A nanobody against a Methylococcaceae exosortase system-associated protein

We start with a nanobody of 117 residues, set against an exosortase system-associated protein of the TIGR04073 family from Methylococcaceae.

Target sequence: MKQFRTLTLATAFALMTLASGAQADSAQKFGRGLAGMTCGVLELPGNIVKETRAKGPIGIPVGLALGVGMIVTRELVGVYEFLTAPFPVPPGFRPILSPEYPWDYFK

Starting nanobody: QVQLQESGGGLVQAGGSLRLSCAASGSSIIGYLLGWYRQAPGKQRELVAVIHLTTGFYADSVKGRFTISRDNAKNTVYLQMDSLRPEDTAVYYCNAEHTLPGDDDYWGQGTQVTVSS

Modelled complex:
């Protein structure tokens, strides 16, 4: 009986320590999802900046076209990451979009 | 991942026409912003045209003379060059930029276009 209780406590303790890393990654995915849902409109000026830096003045209309699509994409991915935050999907809790946060376009 | 191969370059007289092709392999072009760039000797590379979905965007120097198009079934992007001028002489490069994650650009090897007067 003492050996079973000790083994049960050690197993529970080991599971709690293993889950700590998953909780941190899950929290990052949750926060990333919220950032995408709340700041997704930044995709428009962000893509304009990105494309203008790469292509010159023609990048303005190109960035506008891409940015409109990316607002929708960022919002949908944000909802996905928010709702699935406890689960490692994709494996390793990896970001789905690049840049990882909508404000990263302006760095 | 995506490999691009240009073709259709060559020598043409001023006022002539030429059609460049850029065949993609390794992945479908559907999720990409596709473009043509050119670099004349002693000059910096400049954007010629870009296509997003079905909409083409053009540099002012080629607007009305060049037409960019794509054929998703053949996984190919085209540049129709009409009313060619000697200043259009350059190496033309195909470019693919992914519109979703993974911001790496892909470039072709280039094809020479020479317009004689």

Every structure and outcome here comes from computation, with no experimental check. Numbering runs sequentially along each chain and follows no antibody scheme.

The nanobody sits on a helical, largely hydrophobic surface. Its CDR1 Leu33 rests on target Val62, and its framework Leu47 on target Lys55 and Ile58. In CDR2, His52 lies against target Ala65 and Leu66, while Phe57 covers target Ile58, Pro61 and Val62. In CDR3, Thr99 meets target Leu66, Leu100 meets target Met70, and Glu97 forms salt bridges with target Lys50 and Lys55, close to the target's like-charged Glu51.

Each variant is built on the best design so far, the reference, and compared with it.

1. The p.Leu33Pro variant looks, in the prediction, like a worse binder than the reference. The CDR1 leucine rests on target Val62, but with proline no reliable pose emerges. Proline is shorter and removes a backbone NH, so it may both uncover the valine and disturb the nanobody's own structure.

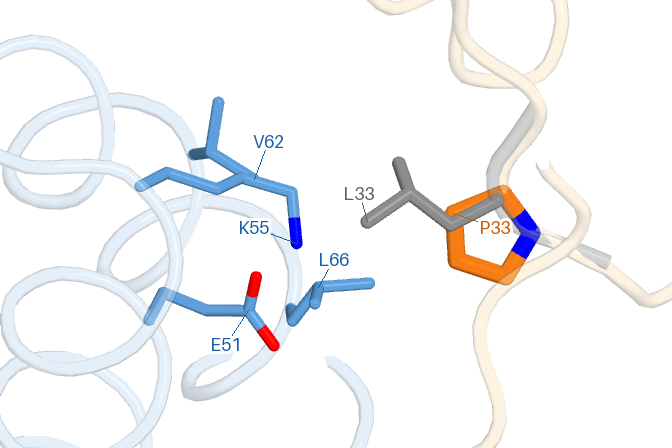
Here p.Leu33Pro is laid onto the earlier design's pose near target Glu51, Lys55, Val62 and Leu66, with the old side chain gray, the new one orange and target residues blue. Each close-up shows one of several predicted models, with close polar atoms joined by dashes; the text counts only contacts that most of the models share.

2. In terms of predicted binding, p.Phe57Leu/p.Thr99Ile/p.Leu100Tyr is a step backward. The original residues cover the target's Ile58, Pro61 and Val62 patch, its Leu66 and its Met70, respectively. The variant's placement is too uncertain to read new contacts from, and we cannot single out any one substitution. We keep the starting design.

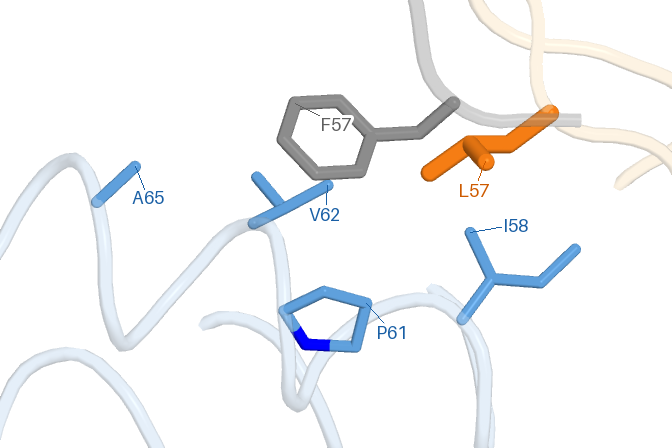
The p.Phe57Leu substitution is shown with target Ile58, Pro61, Val62 and Ala65.

3. Modelled binding after p.Glu97Pro is worse than that of the reference. The CDR3 glutamate pairs with target Lys50 and Lys55, whereas the proline variant finds no dependable position on the target. Losing the charge is a plausible cause, though proline could also distort the base of the loop.

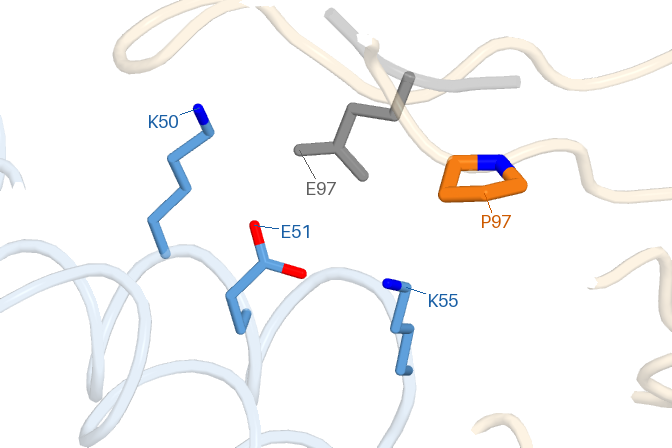
Target Lys50, Glu51 and Lys55 are drawn around p.Glu97Pro.

4. Predicted affinity after p.Leu100Pro stands above that of the reference. Leucine lies against target Met70; proline keeps that contact and also reaches Leu97 in a target loop. Its compact nonpolar ring seems to suit these neighbours and may steady CDR3. This variant becomes the reference.

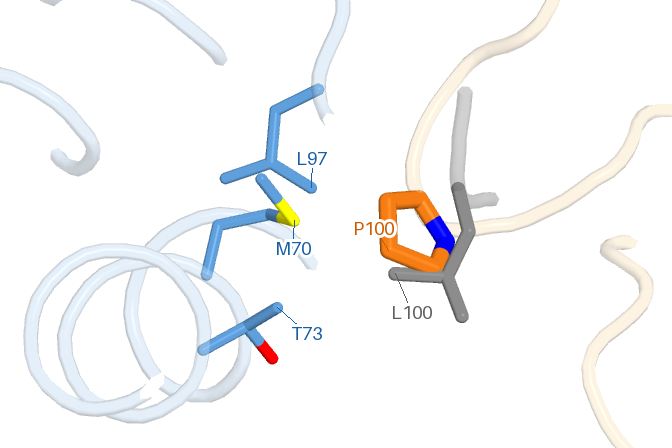
This view shows p.Leu100Pro with target Met70, Thr73 and Leu97.

5. Relative to the reference, p.Thr99Ile/p.Pro101Arg is predicted to bind better. Ile99 keeps threonine's contact with target Leu66 and extends to Met70. Arg101 gives up proline's contact with that methionine and hydrogen-bonds to the target backbone at Pro95 and Ile96.

The neighbours adjust too. Binder Pro100 trades its packing on target Met70 and Leu97 for a backbone-to-backbone hydrogen bond with target Ser98, and binder Leu33 reaches target Leu66. CDR3 now offers a nonpolar side chain to the helix and polar groups to the loop, which may explain the gain. We carry both substitutions forward, unable to divide the credit.

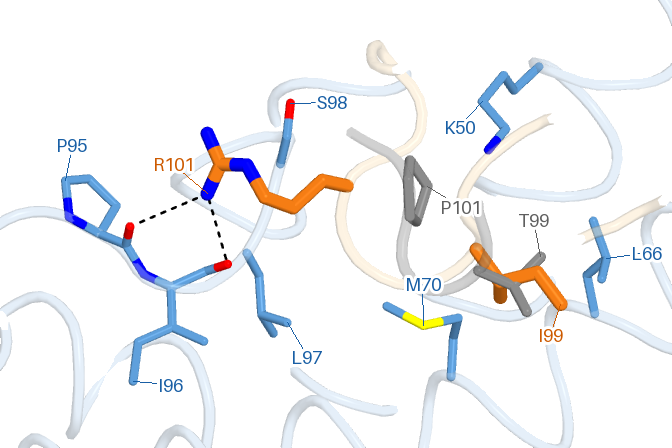
The pair p.Thr99Ile/p.Pro101Arg appears with target Lys50, Leu66, Met70 and Pro95 through Ser98.

6. The p.Phe57Leu/p.Ala59Ser/p.Asp103Gly variant loses predicted affinity. Leu57 holds target Ile58 but lets go of Pro61 and Val62. Binder positions 59 and 103 only graze target Ile58 and Ser98, respectively, before and after. Binder Leu33 also loses target Val62 and Leu66, and His52 loses target Ala65.

New hydrogen bonds from binder Tyr37 to target Lys55, which it also leans on, and from Arg101 to target Asn47 evidently do not compensate. Thinner hydrophobic packing is a likely explanation, although the Phe57 substitution is not isolated. The reference stays.

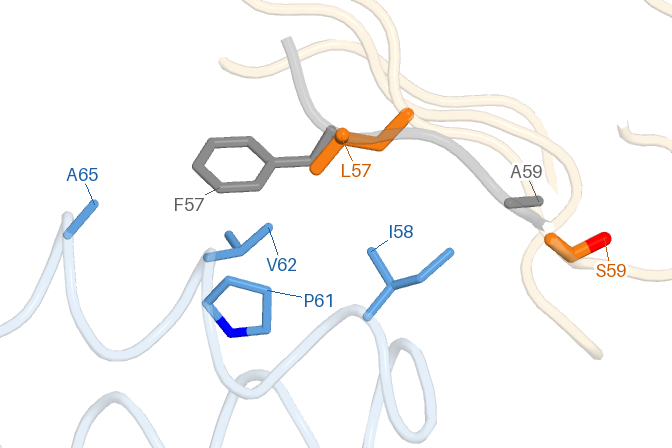
The substitutions p.Phe57Leu/p.Ala59Ser are shown with target Ile58, Pro61, Val62 and Ala65.

7. The p.Gly102Pro variant is predicted to be a better binder than the reference. Glycine only brushes target Lys50 and Ser98, while proline settles against both, and binder Asp103 gains a hydrogen bond to that serine. The ring probably adds surface while restraining a flexible point in CDR3. We keep it.

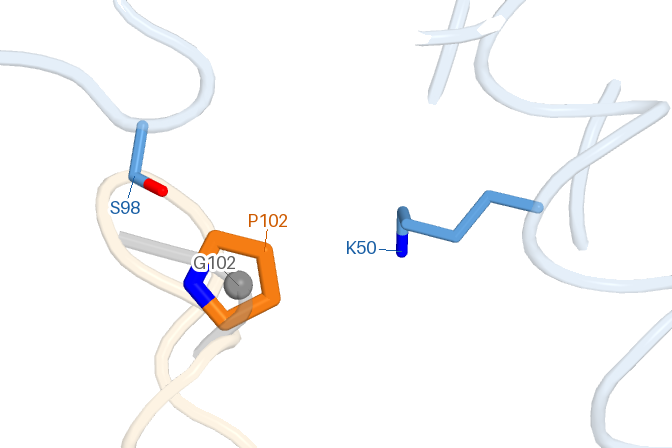
Target Lys50 and Ser98 accompany p.Gly102Pro in this view.

8. For computed binding, p.Glu97Met is a large step backward. The glutamate bridges target Lys50 and Lys55, and without it there is again no trustworthy pose. Methionine imposes none of proline's backbone restrictions, so the two variants together suggest that the negative charge matters, despite target Glu51 nearby.

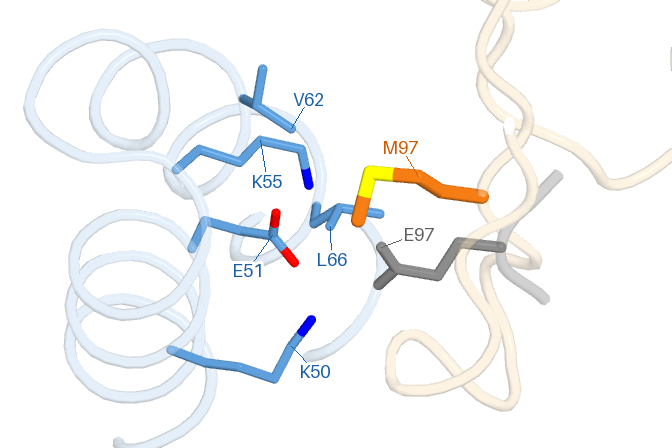
Here p.Glu97Met is drawn with target Lys50, Glu51, Lys55, Val62 and Leu66.

9. Predicted binding after p.Thr55Leu/p.Asp103Glu/p.Asp105Asn is better than that of the reference. In CDR2, Leu55 just reaches target Ala65, where threonine has no lasting contact. Glu103 preserves aspartate's hydrogen bond to target Ser98, and binder position 105 stays out of steady contact. Binder Glu97 actually loses its bridge to target Lys55, keeping the one to Lys50. These contacts do not readily explain the gain, but all three substitutions enter the reference.

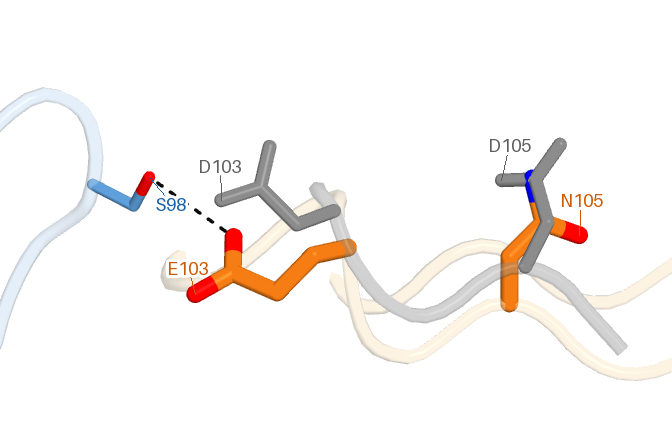
The substitutions p.Asp103Glu/p.Asp105Asn are shown with target Ser98.

10. Modelled affinity after p.Leu55Ile stands about level with that of the reference. Leucine's faint contact with target Ala65 disappears with isoleucine, suggesting that it contributes little. The binder retains Leu55.

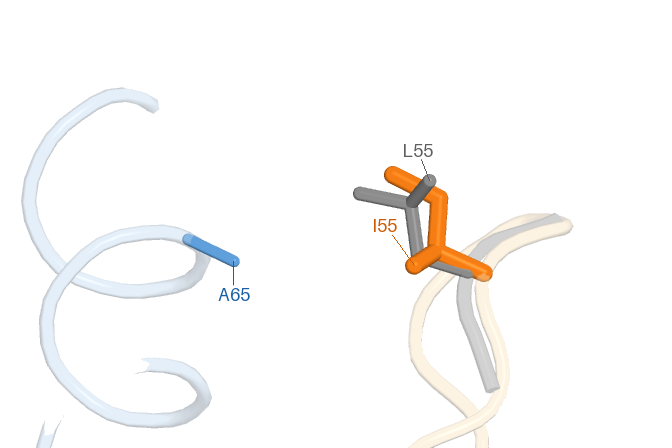
This close-up shows p.Leu55Ile and target Ala65.

11. Relative to the reference, p.Glu103Leu is expected to bind worse. Glutamate hydrogen-bonds to target Ser98; leucine has no polar side-chain group and makes no stable contact. Binder Glu97 regains its bridge to target Lys55, yet the variant still falls behind. We infer that the bond to the serine is worth having, and Glu103 stays.

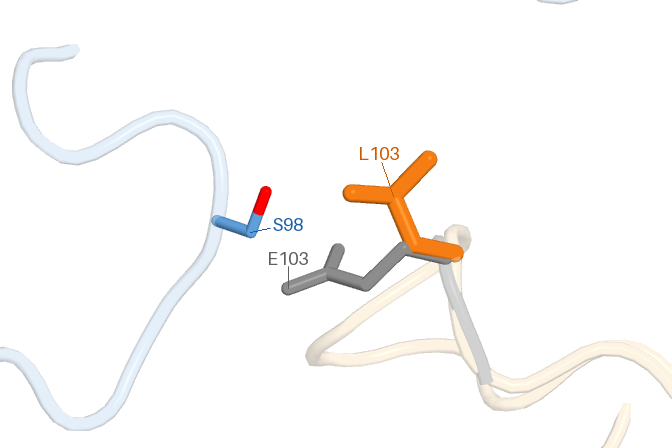
Target Ser98 is drawn with p.Glu103Leu.

12. The p.Ile30Val/p.Asp104Leu/p.Asn105Asp variant roughly keeps its predicted affinity. Neither the CDR1 position nor the two CDR3 positions engage the target steadily, before or after, which probably explains the tolerance. We leave the reference as it is.

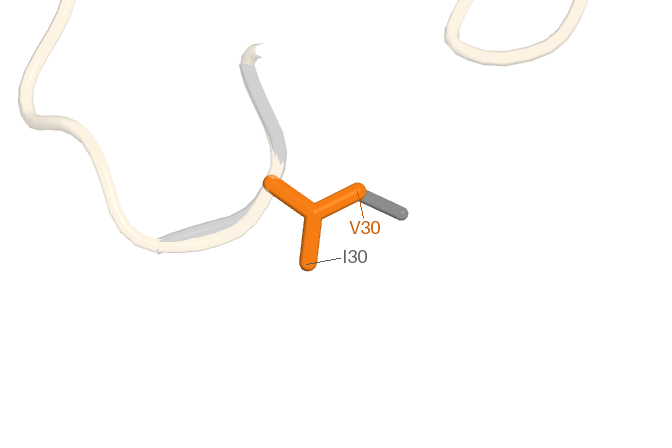
The p.Ile30Val substitution is shown, with no target residue close enough to draw.

13. The p.Leu33Tyr/p.Tyr58Thr variant looks, in the model, like a far worse binder than the reference. Tyr33 keeps leucine's contacts with target Val62 and Leu66, and adds packing and hydrogen bonds with target Glu51 and Lys55. In CDR2, position 58 only skims target Ile58 with either side chain.

So more contacts can accompany a poorer prediction, and the contacts alone do not explain this one. The bulky Tyr33 might crowd the charged cluster, or removing Tyr58 might unsettle CDR2. Neither substitution is retained.

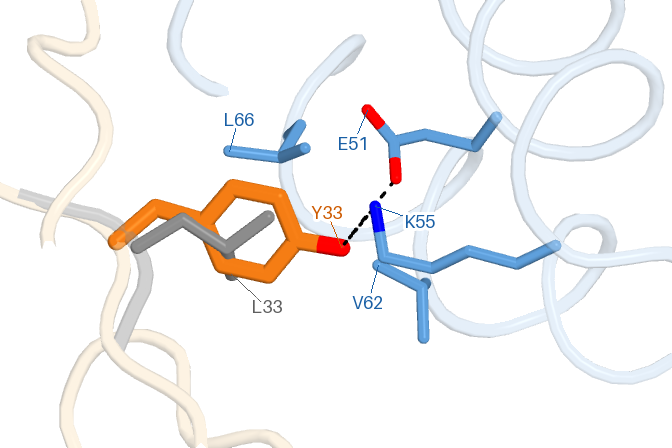
Here p.Leu33Tyr appears with target Glu51, Lys55, Val62 and Leu66.

14. In terms of predicted binding, p.Val50Trp is a major step backward. This CDR2 valine lies against target Lys55, whereas tryptophan lies against target Val62. Binder Leu33 loses its own contact with Val62, and Phe57 loses target Ile58. The large ring appears to displace neighbours that already fit, and we keep the valine.

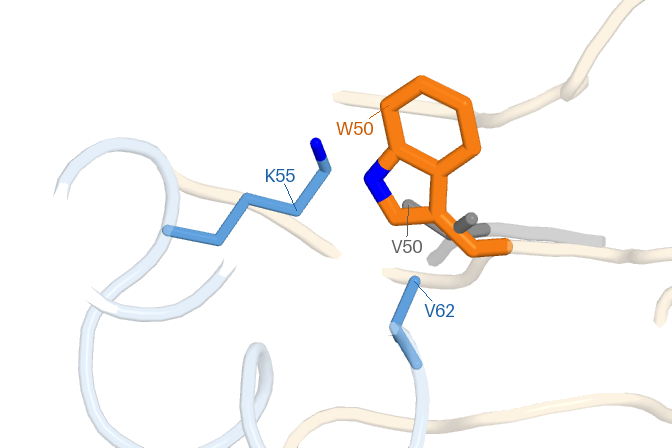
Target Lys55 and Val62 are shown beside p.Val50Trp.

15. Computed binding after p.Arg101Trp is about on par with that of the reference. Arginine hydrogen-bonds to the target backbone at Pro95 and Ile96 and rests on Ile96. Tryptophan instead spreads along the target loop from Pro95 to Ser98. Broader packing seems to offset the lost hydrogen bonds. With no clear gain, Arg101 remains.

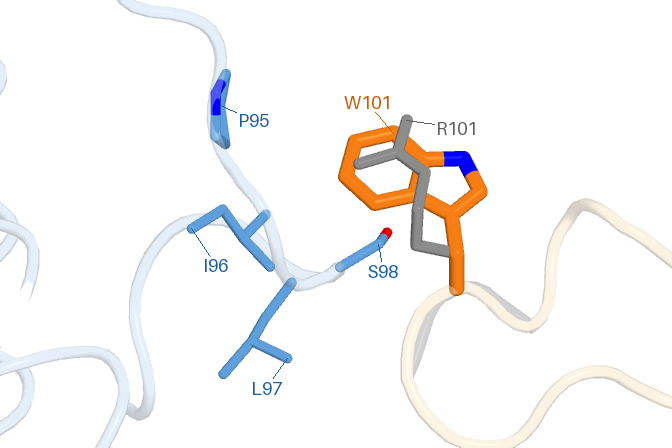
This view shows p.Arg101Trp with target Pro95, Ile96, Leu97 and Ser98.

16. Predicted affinity after p.Ala59Arg stands roughly level with that of the reference. Both side chains make only glancing contact with target Ile58, so this edge of CDR2 seems to have room for extra length and charge without profiting from them. The alanine stays.

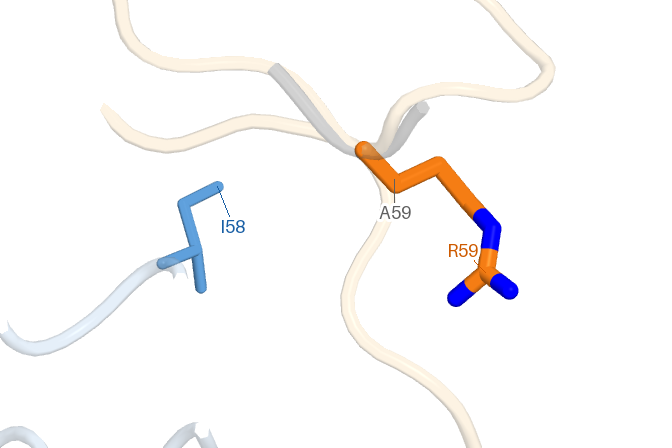
The p.Ala59Arg substitution is drawn with target Ile58.

17. Relative to the reference, p.Ile30Val/p.Asp104Leu/p.Asn105Thr is predicted to bind about the same. These binder positions again have no lasting target contact in either form. Binder Glu97 recovers its bridge to target Lys55 without evident benefit, and the reference is unchanged.

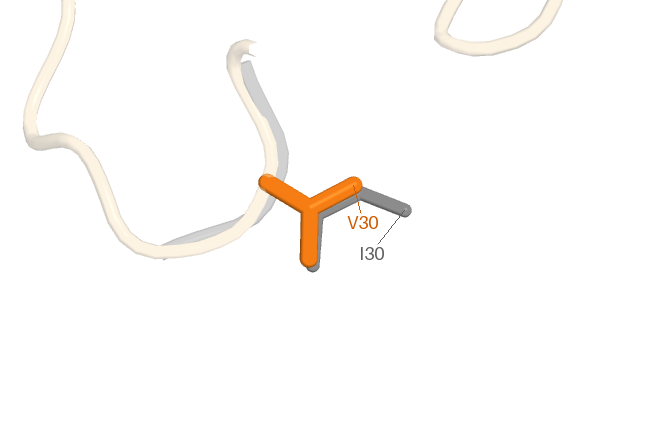
Here p.Ile30Val appears without any target residue near enough to draw.

The best design overall is therefore variant 9, which carries p.Thr55Leu/p.Thr99Ile/p.Leu100Pro/p.Pro101Arg/p.Gly102Pro/p.Asp103Glu/p.Asp105Asn. It is predicted to bind far better than the starting nanobody, with a confidently modelled interface.

Final nanobody: QVQLQESGGGLVQAGGSLRLSCAASGSSIIGYLLGWYRQAPGKQRELVAVIHLTLGFYADSVKGRFTISRDNAKNTVYLQMDSLRPEDTAVYYCNAEHIPRPEDNYWGQGTQVTVSS

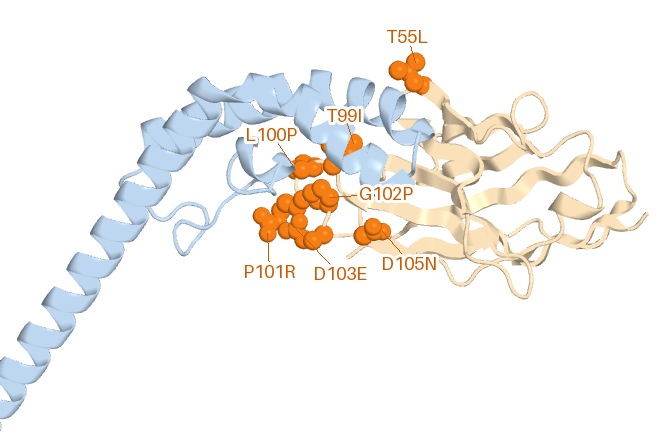
The whole final complex has the target in pale blue and the binder in pale orange, with side chains that differ from the start as orange spheres.

So what does this target want? On its helical surface, from Lys55 to Met70, the predictions favor closely fitted, mostly nonpolar packing. The binder supplies aliphatic Leu33, Leu47, Val50 and Ile99, together with the rings of His52 and Phe57. Beside that surface, they favor an acidic side chain at binder position 97, paired with target Lys50; the bridge to target Lys55 appears dispensable.

Along the target loop from Pro95 to Ser98, they favor prolines at binder positions 100 and 102, a large arginine or tryptophan at 101, and a hydrogen-bonding side chain such as glutamate at 103. Binder positions 30, 59, 104 and 105 seem tolerant of the changes tried, and leucine and isoleucine serve about equally at 55.

The predictions argue against removing the binder's charge at 97, or placing proline at 33, tryptophan at 50 or leucine at 103. Tyrosine at 33 and leucine at 57 also look unfavorable, though each is tested only alongside other substitutions. Above all, they favor adding contacts through CDR3 while preserving the packing on the target's helical surface.